# Nanobody designs against a Pseudomonas DUF2513 protein

The target is a DUF2513 domain-containing protein from Pseudomonas sp. ICMP 460, possibly just one domain of it. Its binding site spans several helices and an adjoining loop. All structures and binding effects described here are computed, and none has been measured.

Target sequence: MERNLNLALSILQTVAKHQDLAGISSMLLINSLMGTQNGIQAIQCDGYIDLIHHLDLLVGAGYLLCHGRNPSLIGDEVGCSNEPTFYHLTWAGHDLLDALSSR

Starting nanobody: QVQLVESGGGLVQAGDSLRLSCAASGRTFGINAMGWFRQALGKEREFVAVIFVNFGRTYYTDSVKGRFTISRDNAKNTVYLQMNSLKPEDTAVYYCARNDGAGVDDYSDEDEYDYWGQGTQVTVSS

In silico complex, binder last:
């Protein structure tokens, strides 16, 4: 269980650049990072579990929020068990991204 | 600033091999994908190859499959394009491109790349 800081930053950048009001869907995020075209291809690739683990680490550290489609206004449950699943950067996630990007 | 510097271009004969390098400088972490594009005289720039750096997945345009190999040195933030069995139709300016995570599922689209090198000329004589 190793942290990959290049992967972590790639995740934060992808979320920041691609999120809309609902955030970024987990499928789009995973495919963009892995270079896959669909969820079946992604699940079958080496490194899928490692990517999911990094997403979990960033959520647990407070840099990402995992939620349903509309986390703030319609009562969607916060948490990674929603379908579909979306990600947003938290305030701390933006701060980390800014600090790393300015180096 | 992020800078991409290509090297390794030149004049070679059909059937020869050539290896292009692309070194990233400035911010060297957070790279999601690195790619190669090429532009022949009088034509639009076209996709050649891409590597997704965190997981190693690669894609190639059909005309170069089996002849070209994209690879990355994990330690040096340098991407290579090994070009074997070169043909006159491979003559072009070759550009390195970098995606920092703004990418979506169309890796062949120039608009998906955040930074570009200046290009290196490859000329293959018959």
């Amino acid at each position: 269980m190793e942290r990959n800081l290049n992967l972590a930053l790639s995740i934060l950048q992808t979320v920041a650049k691609h999120q809309d009001l609902a955030g970024i869907s987990s499928m789009l995020l995973i495919n963009s990072l892995m270079g896959t075209q669909n969820g079946i291809q992604a699940i079958q690739c080496d490194g899928y579990i490692d990517l999911i683990h990094h997403l979990d680490l960033l959520v647990g550290a407070g840099y990402l929020l995992c939620h349903g489609r509309n986390p703030s206004l319609i009562g969607d449950e916060v948490g990674c068990s929603n379908e579909p699943t979306f990600y947003h950067l938290t305030w701390a996630g933006h701060d980390l991204l800014d600090a790393l990007s300015s180096r | 600033q992020v800078q991409l510097v290509e090297s390794g271009g030149g004049l070679v004969q059909a059937g020869d091999s050539l290896r292009l390098s692309c070194a990233a400088s400035g911010r060297t972490f957070g790279i999601n994908a690195m790619g190669w594009f090429r532009q022949a005289l009088g034509k639009e720039r076209e996709f050649v190859a891409v590597i997704f750096v965190n997981f190693g997945r690669t894609y190639y345009t059909d005309s170069v499959k089996g002849r070209f190999t994209i690879s990355r040195d994990n330690a040096k933030n340098t991407v290579y394009l090994q070009m074997n069995s070169l043909k006159p139709e491979d003559t072009a300016v070759y550009y390195c491109a970098r995606n920092d995570g703004a990418g979506v599922d169309d890796y062949s689209d120039e608009d998906e790349y955040d930074y570009w090198g200046q290009g290196t000329q490859v000329t293959v004589s018959s």

Numbering is sequential along each chain, without an antibody scheme. At the start, the binder's CDR1 loop hydrogen-bonds to target Asn6, Ser10, Gln13 and Ser32. CDR2 lays Phe52 against target Met34 and Gly35, and Phe55 against a largely hydrophobic patch around Leu7 and Leu51. CDR3 reaches target Gln13, Thr14, Lys17 and Ser32.

Every swap is in the binder. Each design is built on and compared with the template, meaning the best design so far.

## 1. Gly30→Asn

With Gly30→Asn in CDR1, the nanobody is predicted to bind worse. Glycine's backbone hydrogen bonds to target Asn6 and Gln13 give way to simple contact with Gln13, and binder Arg27 loses its own bond to Gln13. A side chain here may disturb the backbone's close approach.

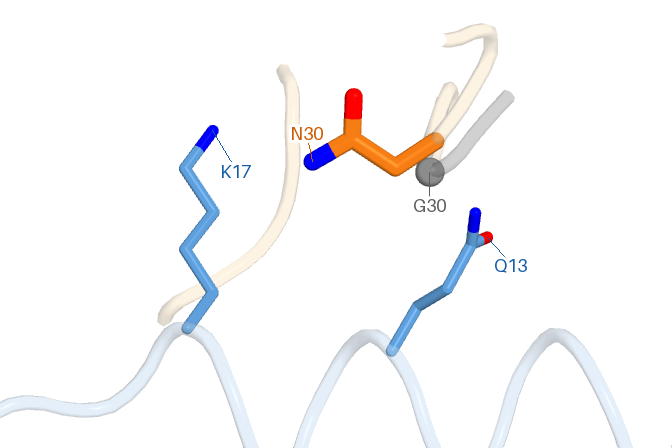
Gly30→Asn near target Gln13 and Lys17, with the old binder overlaid on the new pose (old side chain gray, new orange, target blue). In every panel, a dashed line is a polar contact in that particular model; the text counts only contacts that most of the models share.

## 2. Gly103→Leu

Gly103→Leu in CDR3 leaves predicted binding about the same. The backbone hydrogen bond to target Ser32 disappears and leucine only grazes that residue. Binder Ala102 settles against target Thr14 and His18, perhaps compensating. The template stays.

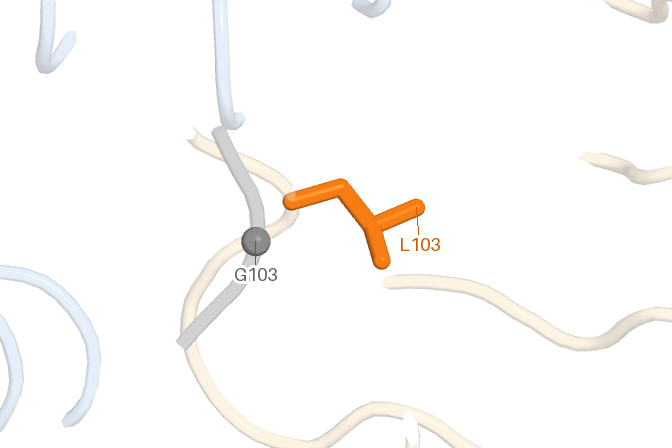
Gly103→Leu, with no target residue close enough to be drawn.

## 3. Val53→Leu

Val53→Leu in CDR2 makes little predicted difference and is not kept. Valine only brushes target Asn6, and leucine finds no lasting partner. Binder Ile31 loses its backbone bonds to target Asn6 and Ser10, while binder Val104 gains one to target Ser32.

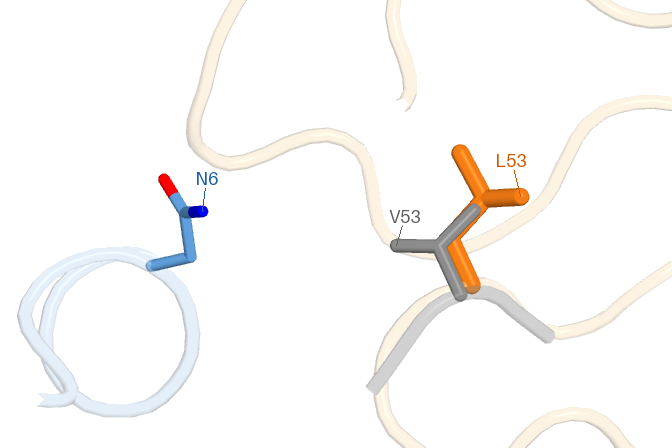
Val53→Leu beside target Asn6.

## 4. Asn54→Ser

Asn54→Ser in CDR2 is a predicted loss. Asparagine hydrogen-bonds to target Asn6, Ser10 and the Leu7 backbone, whereas serine makes only faint contact. It is also polar, but probably too short to reach these partners.

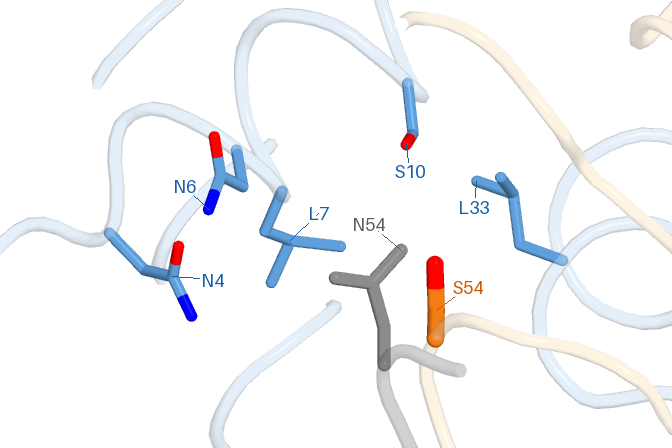
Asn54→Ser among target Asn4, Asn6, Leu7, Ser10 and Leu33.

## 5. Phe52→Glu

Phe52→Glu in CDR2 is predicted to bind far worse. The ring rests on target Met34 and Gly35 in the template, but the variant cannot be placed reliably. Burying a carboxylate against this uncharged stretch would plausibly be costly.

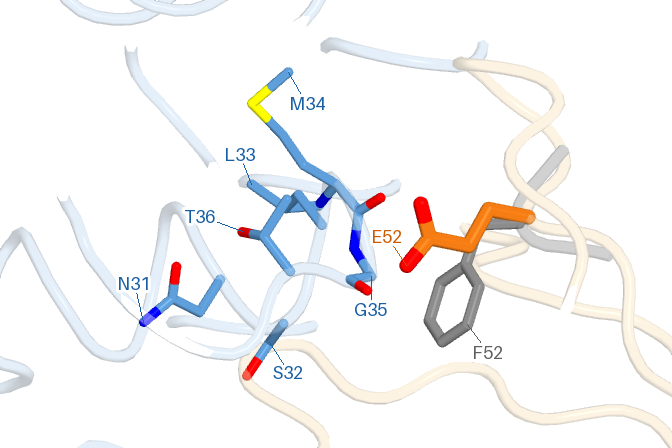
Phe52→Glu overlaid on the earlier pose, beside target Asn31 through Thr36.

## 6. Gly30→Val, Phe52→Ala, Gly101→Asp

Gly30→Val, Phe52→Ala and Gly101→Asp, one in each CDR, give a large predicted loss. No dependable binding arrangement emerges. The swaps remove the ring covering target Met34 and Gly35 and add side chains where glycine backbones bond to target Asn6, Gln13 and Thr14. Any of them could be responsible.

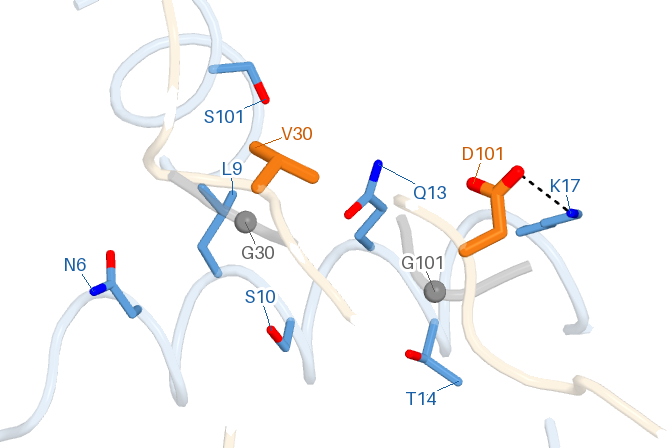
Gly30→Val and Gly101→Asp near target Asn6, Ser10, Gln13 and Thr14.

## 7. Phe55→Trp

The CDR2 swap Phe55→Trp is predicted to bind worse. Tryptophan keeps target Leu7, Met34, Gly47 and Leu51 but trades Leu33 for Asp46. Binder Arg27 and Gly30 also lose their bonds to target Gln13, suggesting that the larger ring shifts the nanobody.

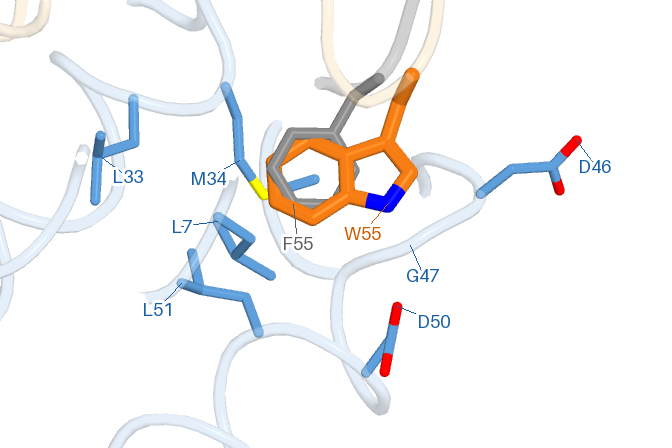
Phe55→Trp among target Leu7, Leu33, Met34, Asp46, Gly47 and Leu51.

## 8. Val53→Tyr

Val53→Tyr in CDR2 brings a predicted loss. The slight contact with target Asn6 goes, and binder Ile31 loses its backbone bond to target Ser10. Leucine loses these too without penalty, so the contacts do not explain the result. The ring may be harder to accommodate.

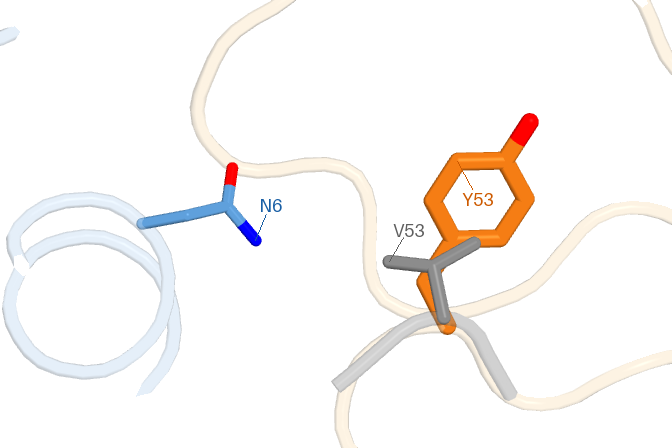
Val53→Tyr beside target Asn6.

## 9. Ala102→Asp

Ala102→Asp in CDR3 is predicted to bind worse. Where alanine just brushes target Lys17, aspartate forms a salt bridge with it and a backbone hydrogen bond to His18. However, binder Gly30 and Ile31 lose backbone bonds to target Gln13 and Ser10. The new charge pair may not repay that disruption.

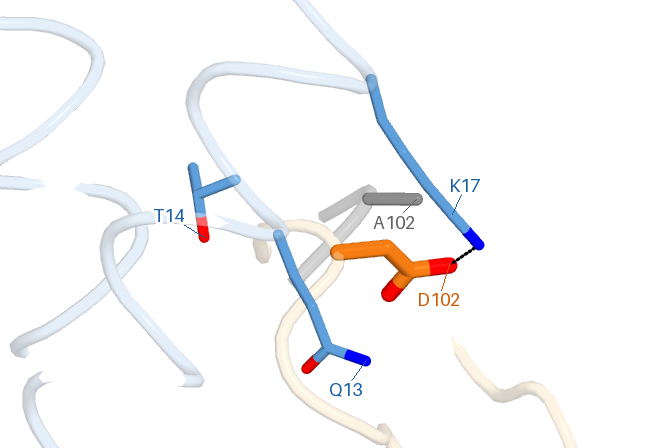
Ala102→Asp near target Gln13, Thr14 and Lys17.

## 10. Asn32→Leu

Asn32→Leu in CDR1 is predicted to bind better and becomes the template. Asparagine touches target Leu33 and hydrogen-bonds to the backbone of target Ser32. Leucine gives up that bond and nestles against Thr14, Ser32 and Leu33, suggesting that this spot favors nonpolar packing.

Elsewhere, binder Tyr59 bonds to target Gln41 and binder Val104 to target Ser32. Binder Gly30 loses its bond to target Asn6, and Arg27 gives up target Gln13 and lies near the like-charged Lys17.

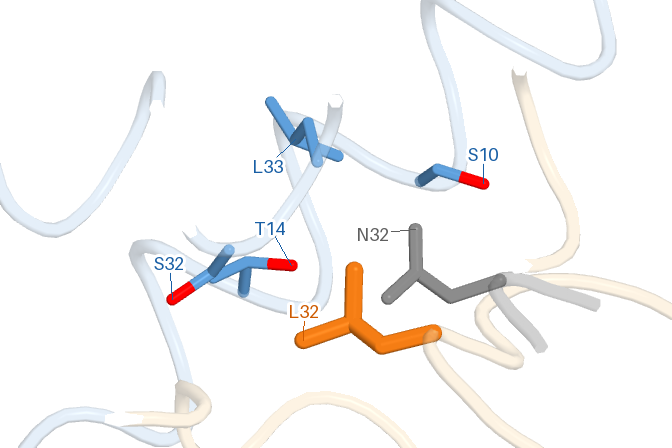
Asn32→Leu among target Ser10, Thr14, Ser32 and Leu33.

## 11. Ala102→Ile

On the Leu32 template, Ala102→Ile in CDR3 is a predicted loss. Alanine skims target Lys17 and His18, isoleucine skims only Lys17, and binder Leu32 loses target Thr14. With aspartate also faring worse, this position may prefer a small side chain.

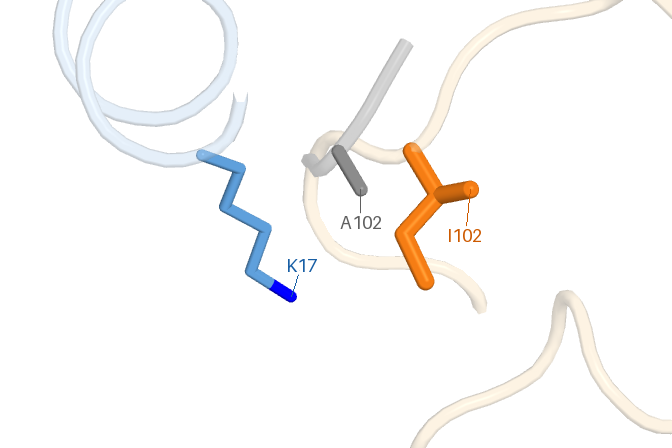
Ala102→Ile beside target Lys17.

## 12. Tyr59→Val

Predicted binding is essentially unchanged by Tyr59→Val in CDR2. Tyrosine's hydrogen bonds to target Gln41 and the Gly35 backbone vanish, while binder Phe52 and Phe55 pick up packing with target Met34 and Leu51, respectively. Those bonds appear dispensable, though the template keeps tyrosine.

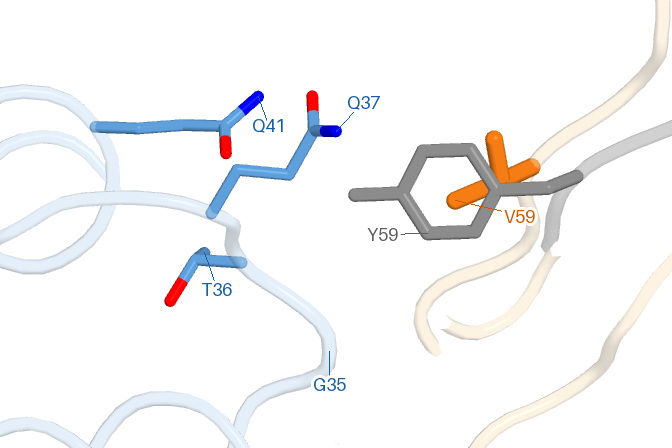
Tyr59→Val near target Gly35, Thr36, Gln37 and Gln41.

## 13. Gly30→Asn, Leu32→Asn, Phe52→Asn

Combining Gly30→Asn and Leu32→Asn in CDR1 with Phe52→Asn in CDR2 gives a design predicted to bind far worse. The asparagines hydrogen-bond to target Gln13 and the backbones of Ser32 and Leu33, respectively, but leucine's packing and the phenyl ring are gone. Polar bonds may be poor substitutes here. Undoing design 10 probably contributes, though the shares cannot be separated.

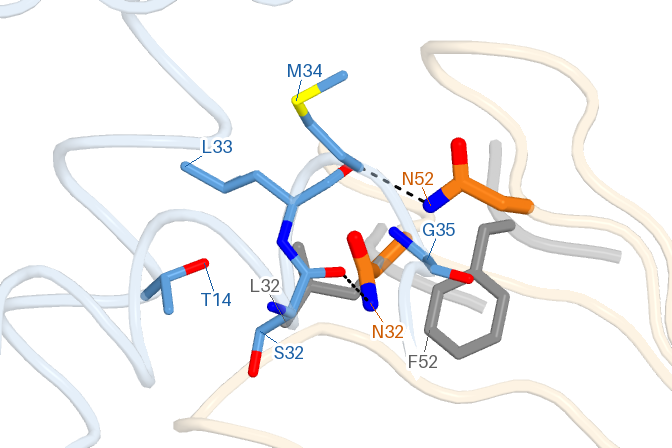
Phe52→Asn and Leu32→Asn near target Thr14 and Ser32 through Gly35.

## 14. Leu32→Tyr

Leu32→Tyr in CDR1 produces a large predicted loss. Leucine fits against target Thr14, Ser32 and Leu33, while the tyrosine variant has no trustworthy placement. The space probably cannot take a long, rigid ring.

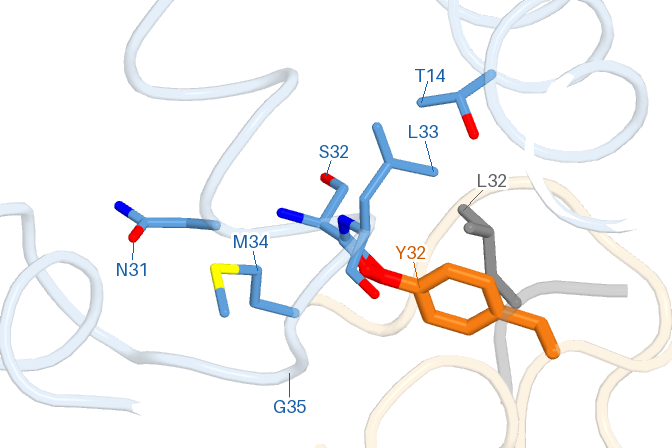
Leu32→Tyr near target Thr14 and Asn31 through Gly35.

## 15. Phe52→Val, Tyr59→Phe, Asp105→Asn

Phe52→Val and Tyr59→Phe in CDR2, with Asp105→Asn in CDR3, are predicted to bind about as well as the template, which stays. Val52 keeps contact with target Gly35, Phe59 leans on Gly35 without tyrosine's hydrogen bonds, and position 105 still only grazes target Leu28. In this combination, a smaller hydrophobic residue seems sufficient at 52.

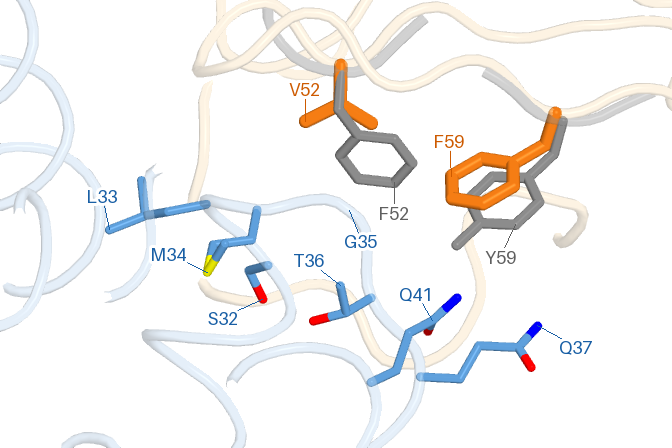
Phe52→Val and Tyr59→Phe along target Ser32 through Gln37, with Gln41.

## 16. Tyr59→Gln, Gly101→Asn, Ala102→Lys

Tyr59→Gln in CDR2, with Gly101→Asn and Ala102→Lys in CDR3, is predicted to bind far worse. The resulting pose is too uncertain to read. Tyrosine's bonds to target Gly35 and Gln41 already look dispensable, so crowding near target Gln13 and Thr14 or repulsion from Lys17 are likelier causes, though neither is isolated.

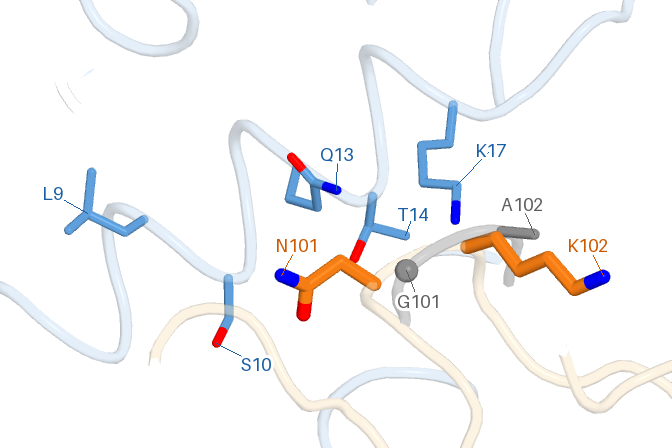
Gly101→Asn and Ala102→Lys overlaid on the earlier pose, near target Gln13, Thr14 and Lys17.

## 17. Phe29→Leu, Leu32→Phe, Phe52→Trp

A large predicted loss follows Phe29→Leu and Leu32→Phe in CDR1 with Phe52→Trp in CDR2. Position 29 keeps target Leu9 but trades Ser101 for Leu5 and Asn6. Phe32 retains only target Leu33, and Trp52 adds target Met34 and a bond to the Ser32 backbone. Given design 14, the ring at 32 is a suspect, but the other swaps may matter too.

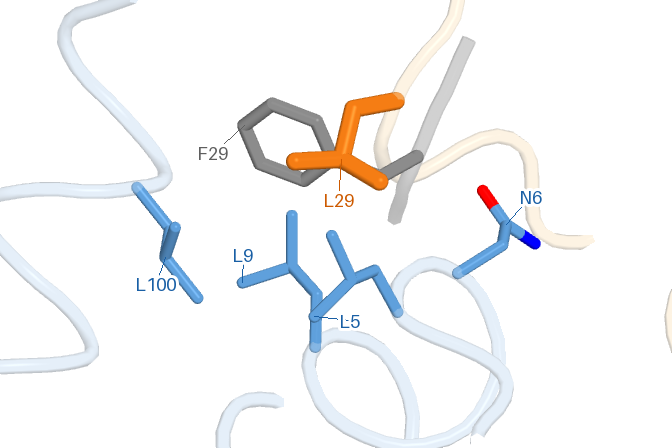
Phe29→Leu near target Leu5, Asn6, Leu9 and Leu100, with the old binder overlaid on the new pose.

## 18. Gly30→Asn

On the Leu32 template, Gly30→Asn in CDR1 is a predicted gain and is carried forward. Glycine now only brushes target Gln13, and asparagine makes fuller contact. Binder Arg27 also loses its unfavorable closeness to target Lys17, although binder Leu32 lets go of target Thr14. The contrast with design 1 may arise because glycine's backbone bonds are already gone, leaving less to lose.

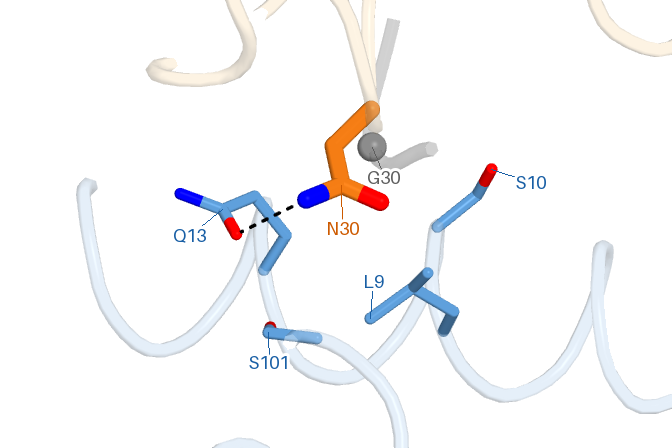
Gly30→Asn near target Leu9, Ser10, Gln13 and Ser101.

## 19. Asn54→His, Gly56→Arg, Arg57→Asn

The CDR2 swaps Asn54→His, Gly56→Arg and Arg57→Asn are together predicted to bind better, and all enter the template. His54 keeps the hydrogen bond to target Ser10 and lies against Asn6 and Leu7 in place of Leu33. Position 57 trades contact with target Gly35 for a bond to the Met34 backbone. Arg56, like glycine, has no lasting target partner.

Binder Phe52 gains target Leu33 and Met34, while binder Asn30 loses target Gln13. A closer CDR2 fit may explain the gain, but no single swap can be credited.

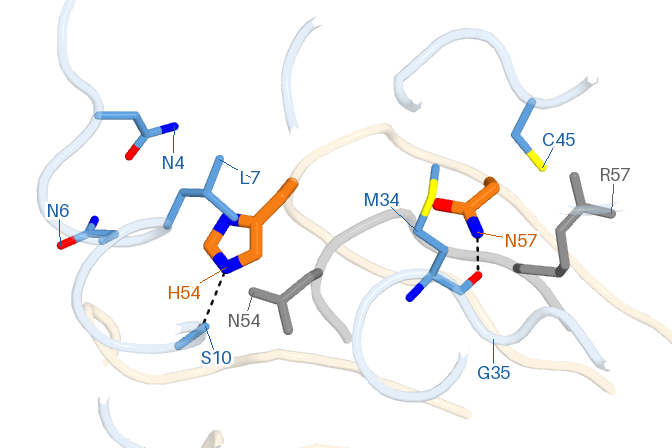
Asn54→His and Arg57→Asn near target Asn6, Leu7, Ser10, Met34 and Gly35.

## The overall best design

Design 19 carries Gly30→Asn, Asn32→Leu, Asn54→His, Gly56→Arg and Arg57→Asn. It is predicted to bind far better than the starting nanobody, with a confidently modelled interface.

Final sequence: QVQLVESGGGLVQAGDSLRLSCAASGRTFNILAMGWFRQALGKEREFVAVIFVHFRNTYYTDSVKGRFTISRDNAKNTVYLQMNSLKPEDTAVYYCARNDGAGVDDYSDEDEYDYWGQGTQVTVSS

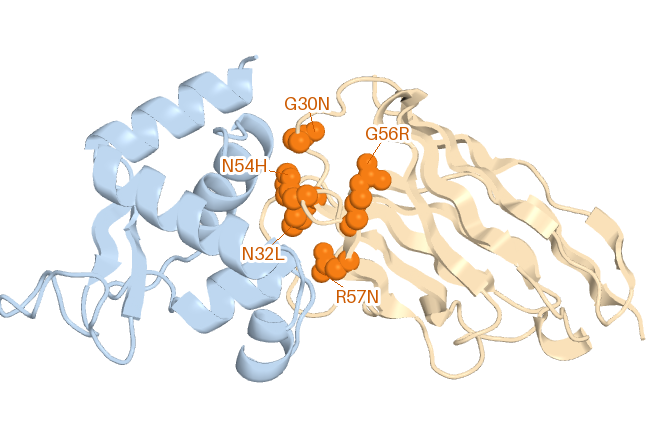
The final complex, with the target pale blue, the binder pale orange and side chains that differ from the start as orange spheres.

## What this target wants

The predictions favor a hydrophobic center with polar contacts around it. Binder position 32 suits leucine against target Leu33. Position 52 suits a nonpolar side chain over target Leu33 to Gly35, with phenylalanine retained and valine tolerated in one combination. Position 55 prefers phenylalanine to tryptophan beside target Leu7 and Leu51. Binder Phe29 covers target Leu9, though it is never varied alone.

Position 54 appears to need a polar side chain long enough to bond to target Ser10. His54 and Asn57, which bonds to the target Met34 backbone, are supported only as a group with Arg56. Asn30 helps on the Leu32 template but hurts on the original. Tyr59 is replaceable by valine.

In CDR3, the predictions favor a small Ala102 beside target Gln13 and Lys17, with the backbones of binder Gly103 and Val104 bonding to target Thr14 and Ser32. They disfavor aromatic rings at 32, tyrosine at 53, glutamate at 52, serine at 54 and larger residues at 102, even one that forms a salt bridge.